Q: The target is a bacterial FlgD/Vpr Ig-like domain-containing protein: MKNSILSGPLNQKKQIPKKYALYQNYPNPFNPTTVIRYDLPFAGRVDLEIYNILGQRVKTLVSAYQSAGRKSVVWDGKNDAGNLVSSGIYIYRMKTAKFRKCLKLVVLK

The starting nanobody, numbered sequentially, is: QVQLQESGGGLVQAGGSLRLSCAVSGSGYRTLESGWYRQAPGKQREFVASITNNGITNYRDSVKGRFTISRDNAKNTVYLQMNSLKPEDTAVYYCNAEALDLRDLTSLREYWGQGTQVTVSS

Backbone model:
């Protein structure tokens, strides 16, 4: 067995993404948690937020200045008040100065 | 599609007040966030304030306590109440909205108004 296991994760972390990206969460549908991954090619302010289908914001997952790199955040299906949201379709939106995108996710209970 | 119509700009003395309005029209959309940006001559456009459908607000630090963003869901209109105005608030103010197409909840688009001039004299 090679020592590549230690080199592999470090190599991925050292590879700065060339583009902004927002990836589909996994698992989806989810219970009780999901991971949302995204790419930052440059350091800057990032907002990543969950909206319901009425367009109401229910959770702020990220609102911070972040370094360039490959990023992830976990959502446990709770709103900003700490209460579990209803099962159903939600929208997560990533926003930076130069990039915005949203995707759908599904909460199961 | 979504259309934004600003009003309420004008000339005001320092210390005075103005209320900007942004009427949002169109069908087949769901607004996520609306807001105001401004641009003074020779400067980059800068964020002023934003509001979500459920009333969550955010402000540029230099306007906190003086400006209040609000919305009237029945009129589909966003307001910026600007109090204690200073000459450095002089700029063209732009309404902005970020909205989803209701047929495809992942088609997110950004819309801008034409701008309204605010001039604060000393």
């Amino acid at each position: 067995m090679k020592n590549s296991i230690l080199s592999g994760p470090l190599n991925q972390k050292k590879q700065i993404p060339k583009k902004y990206a927002l990836y589909q969460n996994y698992p989806n549908p989810f219970n009780p948690t999901t991971v949302i991954r995204y790419d930052l090619p440059f350091a800057g302010r990032v907002d990543l937020e969950i909206y319901n289908i009425l367009g109401q914001r229910v959770k702020t997952l990220v609102s911070a200045y972040q370094s360039a790199g490959r990023k992830s955040v976990v959502w446990d299906g709770k709103n900003d008040a700490g209460n579990l949201v209803s099962s159903g379709i939600y929208i997560y939106r990533m926003k930076t100065a130069k990039f915005r995108k949203c995707l759908k996710l599904v909460v199961l209970k | 599609q979504v259309q934004l119509q600003e009003s309420g700009g004008g000339l005001v003395q320092a210390g005075g007040s103005l209320r900007l309005s942004c009427a949002v029209s169109g069908s087949g959309y769901r607004t996520l966030e609306s807001g105001w940006y401004r641009q003074a001559p020779g400067k980059q456009r800068e964020f002023v304030a934003s509001i979500t459908n459920n009333g969550i607000t955010n402000y540029r630090d230099s306007v906190k306590g003086r400006f209040t963003i609000s919305r009237d869901n029945a009129k589909n209109t966003v307001y910026l109440q600007m109090n204690s105005l200073k000459p450095e608030d002089t700029a063209v103010y732009y309404c902005n909205a970020e909205a989803l197409d209701l047929r495809d909840l992942t088609s997110l688009r950004e819309y801008w108004g034409q701008g309204t001039q605010v001039t604060v004299s000393s």

A: All structures and outcomes here are computed predictions, not measurements.

Q: The first trial is Leu32Ile/Thr52Ile/Ile56Leu/Leu108Arg. On the target, Leu32 touches Tyr51 and Gly55, Thr52 and Ile56 touch Arg57, and Leu108 meets Arg93, Arg100 and Cys102. Should I expect binding to stay intact, or change?

A: Expect a change, much for the worse, with no reliable pose. An arginine beside two target arginines may be repelled, but that substitution is not tested alone.

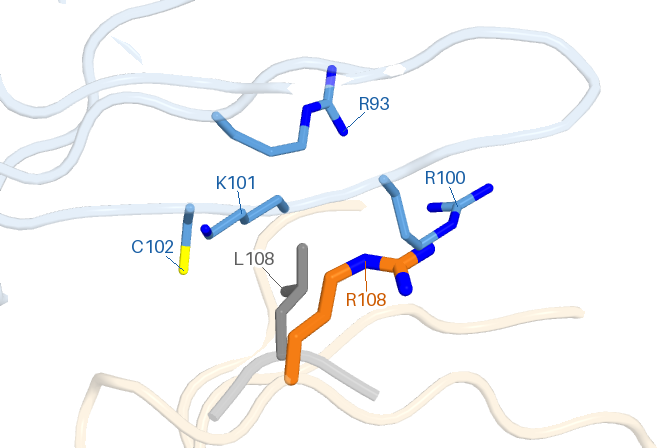
Leu108Arg overlaid on the reference pose near Arg93, Arg100 and Cys102, with old side chains gray, new ones orange and target residues blue. These views use one predicted model apiece and draw its polar contacts as dashes; the text follows the consensus of the predictions, so the two can differ.

Q: Gain, loss or no change from Asn53Leu/Asn54Leu/Leu105Met/Thr106Glu? The asparagines, in CDR2, hydrogen-bond to the target backbone at Leu54 and Arg57. In CDR3, Leu105 touches target Lys104, and Thr106 touches Leu103 and Lys104.

A: A large predicted loss, with the binder's placement uncertain. Leucine side chains cannot hydrogen-bond, which may contribute.

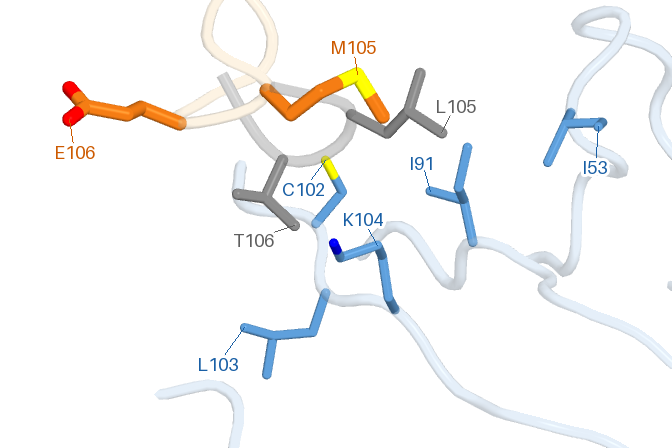
Leu105Met/Thr106Glu overlaid on the reference pose near target Ile91, Leu103 and Lys104.

Q: Arg30, in CDR1, lies against target Leu54 and Gly55. Does Arg30Ile compromise binding relative to the reference?

A: No, it is a predicted improvement and becomes the reference. Ile30 packs against target Ile53, although Leu32 leaves target Gly55 and Thr106 leaves Lys104. A nonpolar side chain probably suits this hydrophobic loop better than a charged one.

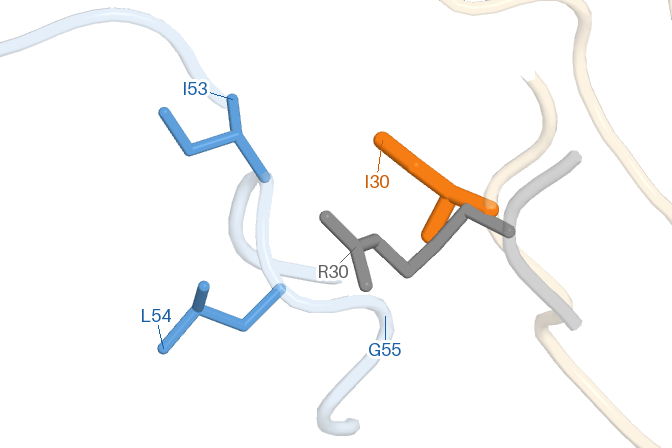
Arg30Ile with target Ile53, Leu54 and Gly55.

Q: Leu100, in CDR3, now rests on target Ile91 and Cys102. Should I expect Leu100Val to leave binding intact, or change it?

A: Change it, for the better in the prediction, so it is carried forward. Val100 only grazes those residues, but Leu32 gains target Ile91 and Leu108 gains Lys101. The smaller side chain may let its neighbours settle closer.

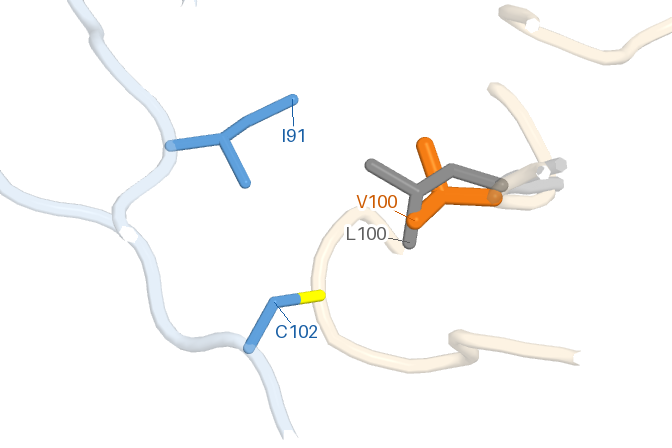
Leu100Val with target Ile91 and Cys102.

Q: Gain, loss or no change from Leu32Glu/Asn53Arg/Ile56Arg/Leu105Ile? Leu32 now touches target Tyr51, Ile91 and Arg93, Asn53 bonds to the Leu54 backbone, Ile56 meets Arg57, and Leu105 meets Ile91.

A: A large predicted loss, without a dependable pose. Placing charge against the target's Tyr51 and Ile91 is one possible cause among several.

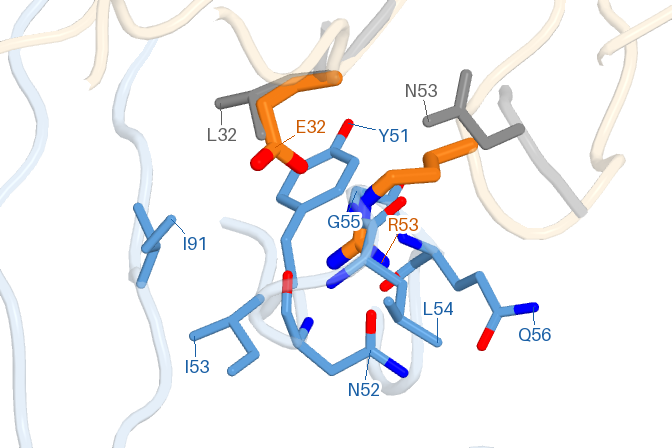
Leu32Glu/Asn53Arg overlaid on the reference pose near target Tyr51, Leu54, Gly55 and Ile91.

Q: Thr31 only brushes target Gly55. Does Thr31Val compromise binding?

A: No, it roughly matches the reference in the prediction and is not kept. Valine is similar in shape and just as peripheral. Leu32 loses target Arg93 at no evident cost.

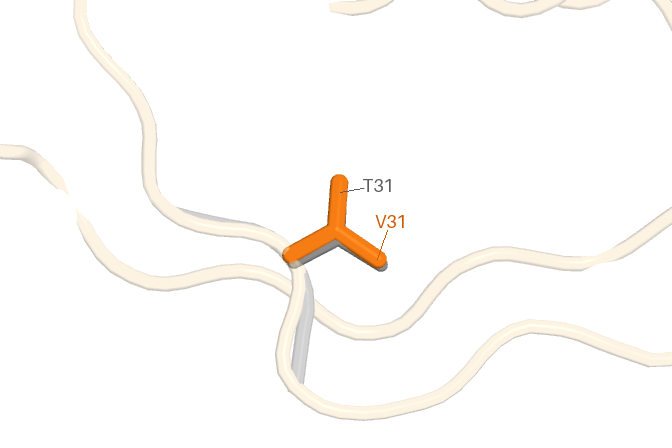
Thr31Val, with no target residue near enough to draw.

Q: Should I expect Leu32Phe to leave binding intact, given that the leucine sits on target Tyr51, Ile91 and Arg93?

A: Expect a change for the worse. Phe32 keeps Tyr51 and Ile91 and trades Arg93 for Gly55. The contacts alone don't explain the drop, though a rigid ring may fit less well than leucine.

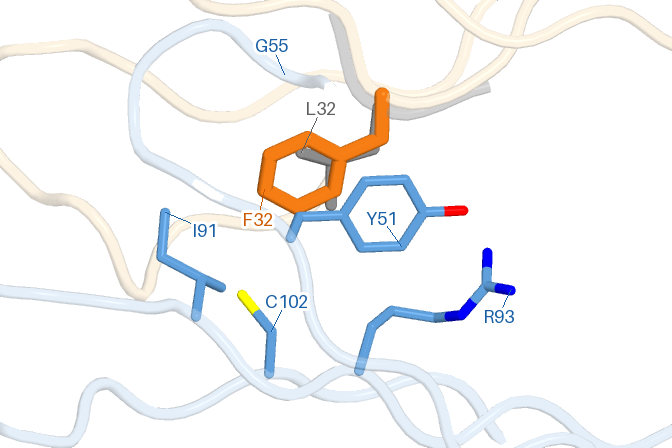
Leu32Phe with target Tyr51, Gly55, Ile91 and Arg93.

Q: Gain, loss or no change from Leu32Tyr/Asn54Ile/Val100Ile/Leu105Ala? Leu32, Leu105 and, marginally, Val100 share target Ile91, while Asn54 touches Gln56 and bonds to the Arg57 backbone.

A: A large predicted loss, with no trustworthy pose. Reshaping the packing around target Ile91 and removing a hydrogen-bonding amide could both matter.

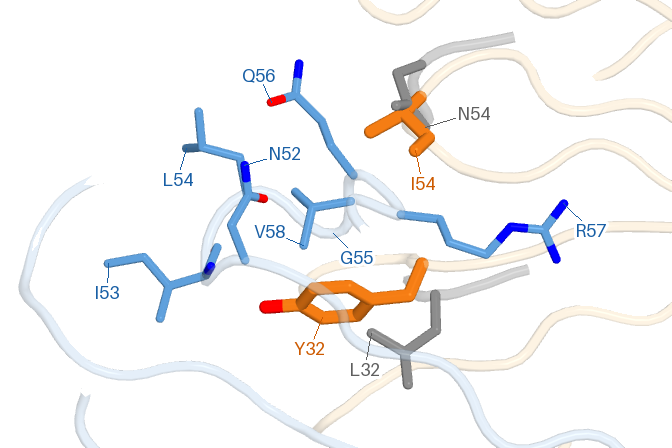
Leu32Tyr/Asn54Ile overlaid on the reference pose near target Gly55, Gln56 and Arg57.

Q: Does Thr31Pro/Glu33Asp/Leu105Ile/Leu108Met compromise binding? On the target, Thr31 grazes Gly55, Glu33 forms salt bridges with Arg93 and Lys95, Leu105 touches Ile91, and Leu108 spans Arg93 and Arg100 through Cys102.

A: Yes, severely, in the prediction. Asp33 keeps target Arg93 and gains Arg57 and Tyr51, but loses Lys95 and sits near negatively charged Glu49. Pro31 stays marginal, Ile105 adds target Lys104, Met108 loses Lys101, and Leu32 shifts from Ile91 and Arg93 to Gly55. The shorter acid or the displaced leucine could be responsible.

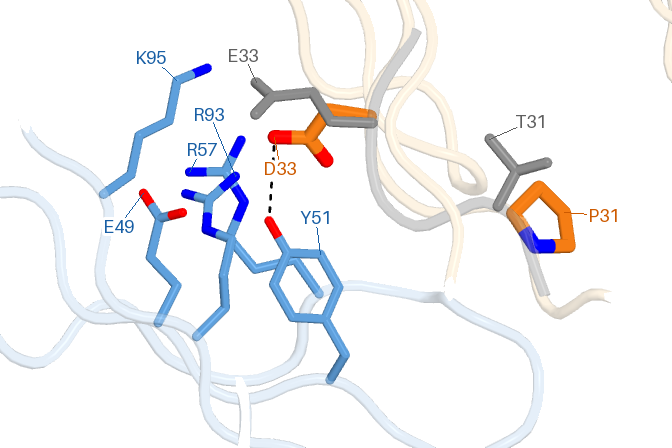
Glu33Asp/Thr31Pro with target Glu49, Tyr51, Arg57, Arg93 and Lys95.

Q: In Ile30Met/Leu32Ser/Asn54Arg/Ile56Leu, the old residues touch target Ile53, the Tyr51 patch, Gln56 with Arg57, and Arg57, respectively. Should I expect binding to stay intact?

A: No, predicted binding is far worse and the pose is unresolved. Serine offers little packing surface, and Arg54 would bring positive charge near target Arg57. Either might hurt.

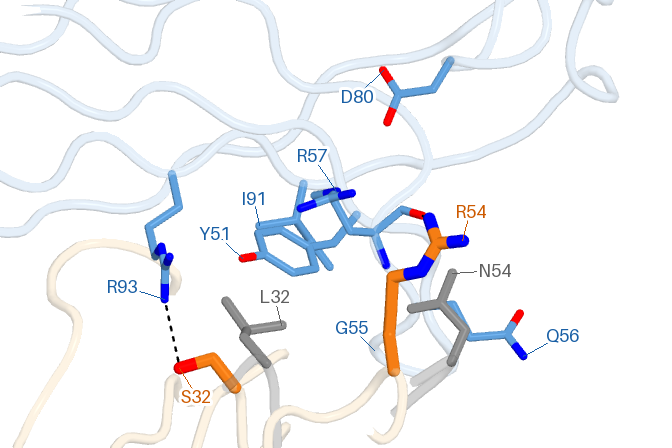
Asn54Arg/Leu32Ser with target Tyr51, Gln56, Arg57 and Ile91.

Q: Gain, loss or no change from Thr31Ser/Leu32Pro/Glu33Thr/Asn54Arg? On the target, Thr31 skims Gly55, Leu32 covers Tyr51 and Ile91, Glu33 pairs with Arg93 and Lys95, and Asn54 bonds to Arg57.

A: A large predicted loss, with no settled pose. Threonine cannot form the salt bridges and proline may distort CDR1, but their effects are inseparable from the rest.

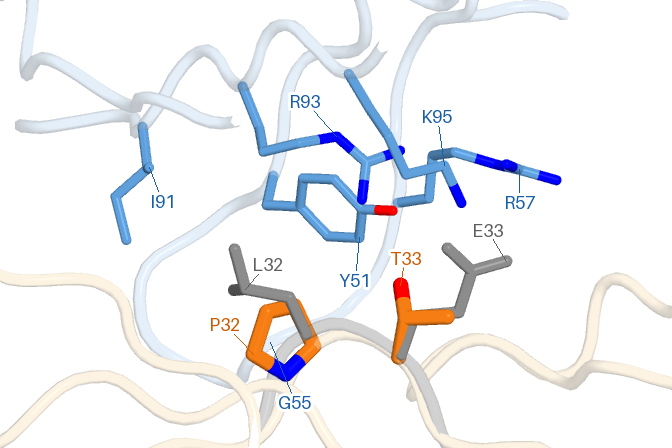
Leu32Pro/Glu33Thr overlaid on the reference pose near target Tyr51, Ile91, Arg93 and Lys95.

Q: Does Ile30Leu/Thr52Val/Asn54Arg/Thr106Pro compromise binding? Ile30 touches target Ile53, Thr52 and Asn54 meet Arg57, and Thr106 touches Leu103.

A: Yes, heavily, and the prediction gives no firm pose. Every trial replacing Asn54 fares badly, which suggests its hydrogen bond matters, though other substitutions always accompany it.

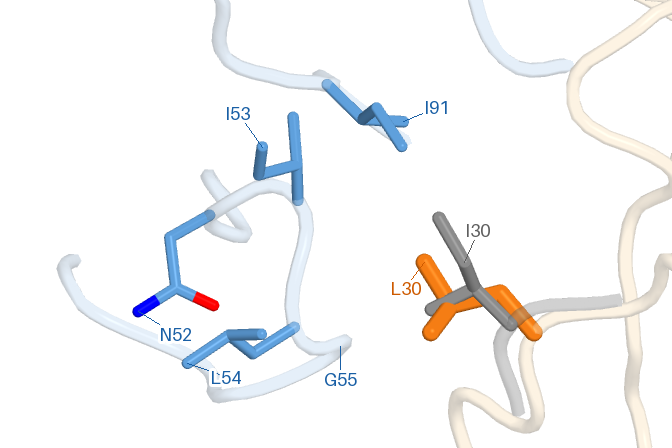
Ile30Leu with target Ile53, Leu54 and Gly55.

Q: Asn58, in CDR2, has no steady target contact. Should I expect Asn58Lys to leave binding intact, or change it?

A: Leave it about intact, by the prediction, so the reference stays. Lys58 forms a salt bridge with target Asp47 and Glu98 gains one with Lys95, while Leu32 loses Arg93. Exposed charge pairs may add little because water competes for them.

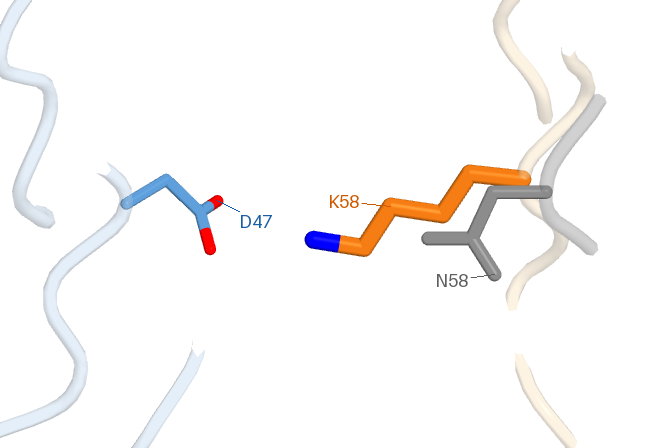
Asn58Lys with target Asp47.

Q: Gain, loss or no change from Leu32Ser alone, at the contact with target Tyr51, Ile91 and Arg93?

A: A large predicted loss, with no convincing pose. This substitution alone is enough to undo the modelled interface. Since phenylalanine also falls short, the site seems to need both leucine's nonpolar bulk and its shape.

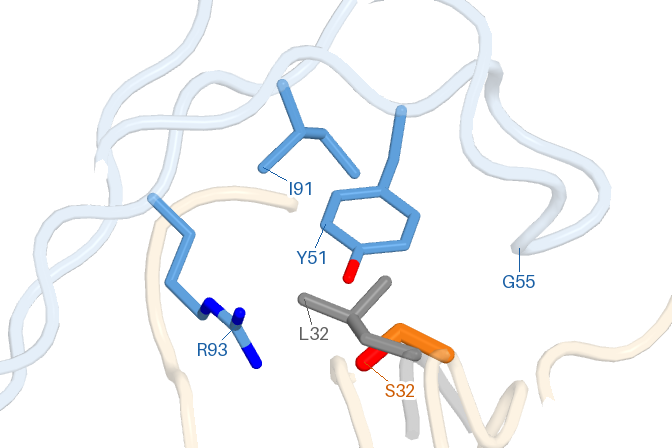
Leu32Ser with target Tyr51, Ile91 and Arg93.

Q: Does Thr31Val/Glu98Asp/Asp101Pro/Thr106Asn compromise binding? Thr31 skims target Gly55, Glu98 pairs with Arg93 and Arg100, Asp101 has no steady partner, and Thr106 touches Leu103.

A: No, it is a predicted improvement, and all four join the reference. Asp98 keeps both salt bridges and also packs against target Arg100. Asn106 keeps Leu103 and adds a hydrogen bond to the Lys104 backbone, while Leu32 loses Arg93. Val31 stays marginal, and Pro101 has no steady contact but may stiffen CDR3. Thr31Val alone makes little difference, so the gain probably comes from CDR3, though no single substitution can be credited.

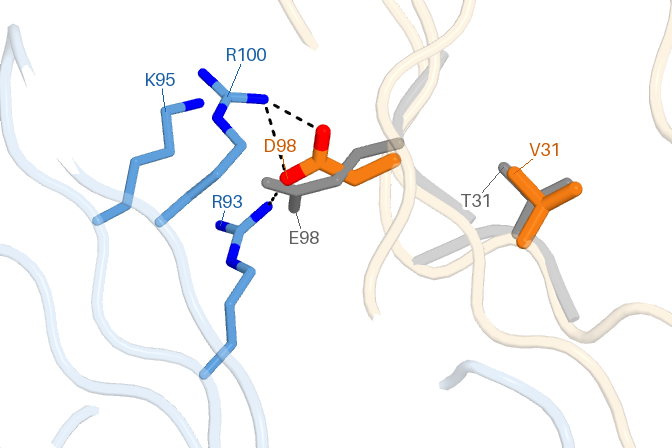
Glu98Asp/Thr31Val with target Arg93, Lys95 and Arg100.

Q: Ser107, in CDR3, hardly reaches target Cys102. Should I expect Ser107His to leave binding intact, or change it?

A: Leave it essentially intact in the prediction, and it is not adopted. His107 is equally remote, so it probably has little to engage.

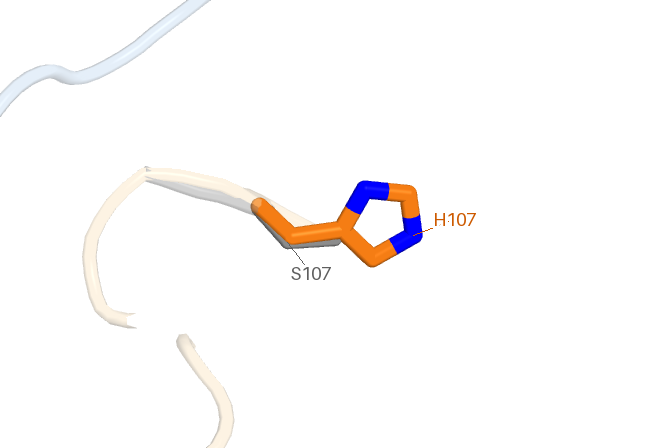
Ser107His, with no target residue close enough to show.

Q: Gain, loss or no change from Ile56Arg, where the isoleucine lies against target Arg57?

A: A predicted loss, so the reference stands. Arg56 still packs on target Arg57 and gains a salt bridge with Asp80, but repulsion between the two arginines probably outweighs it.

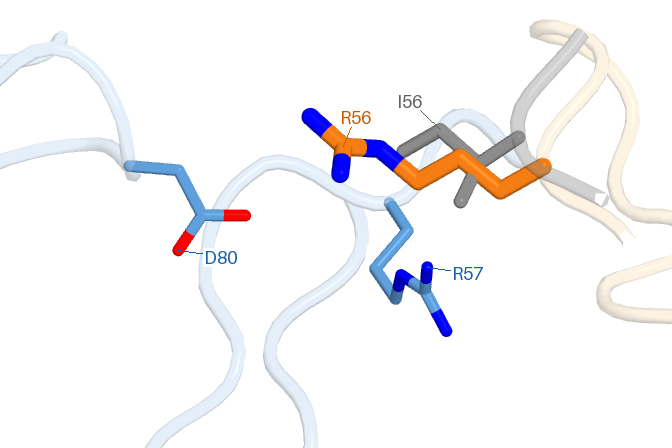
Ile56Arg with target Arg57 and Asp80.

Q: Which design is best overall?

A: The one carrying Arg30Ile/Thr31Val/Glu98Asp/Leu100Val/Asp101Pro/Thr106Asn, which is predicted to bind far better than the start, with a confidently modelled interface.

Its sequence is: QVQLQESGGGLVQAGGSLRLSCAVSGSGYIVLESGWYRQAPGKQREFVASITNNGITNYRDSVKGRFTISRDNAKNTVYLQMNSLKPEDTAVYYCNADAVPLRDLNSLREYWGQGTQVTVSS

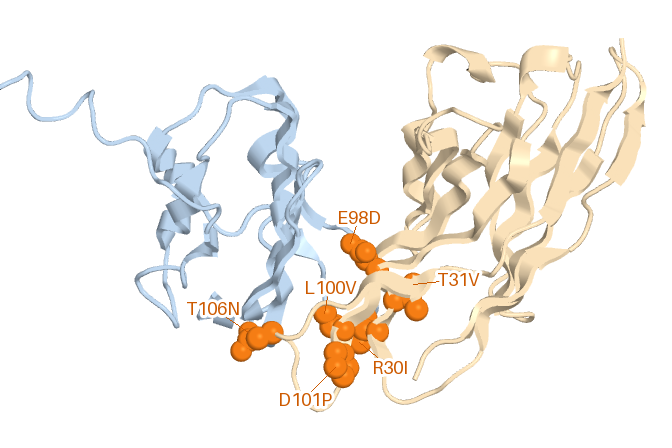
The final complex, with the target pale blue, the binder pale orange and side chains differing from the start as orange spheres.

Q: What does this target want from a binder?

A: The predictions favor well-fitted aliphatic side chains, above all Leu32 on target Tyr51 and Ile91, along with Ile30 on Ile53 and a compact valine at binder position 100. The best design also keeps Leu105 on target Ile91 and Lys104, and Leu108 across Arg93 and Arg100 through Cys102.

Its acidic Glu33, Asp98 and Glu110 meet the target's positive cluster of Arg93, Lys95 and Arg100. Asn53, Asn54 and Asn106 hydrogen-bond to the target backbone, and uncharged Thr52 and Ile56 lie against Arg57. Most of these roles rest on modelled contacts and combined substitutions, so they are less certain.

The predictions argue against serine or phenylalanine at binder position 32, against placing arginine beside target Arg57, and against counting on a peripheral salt bridge to improve binding.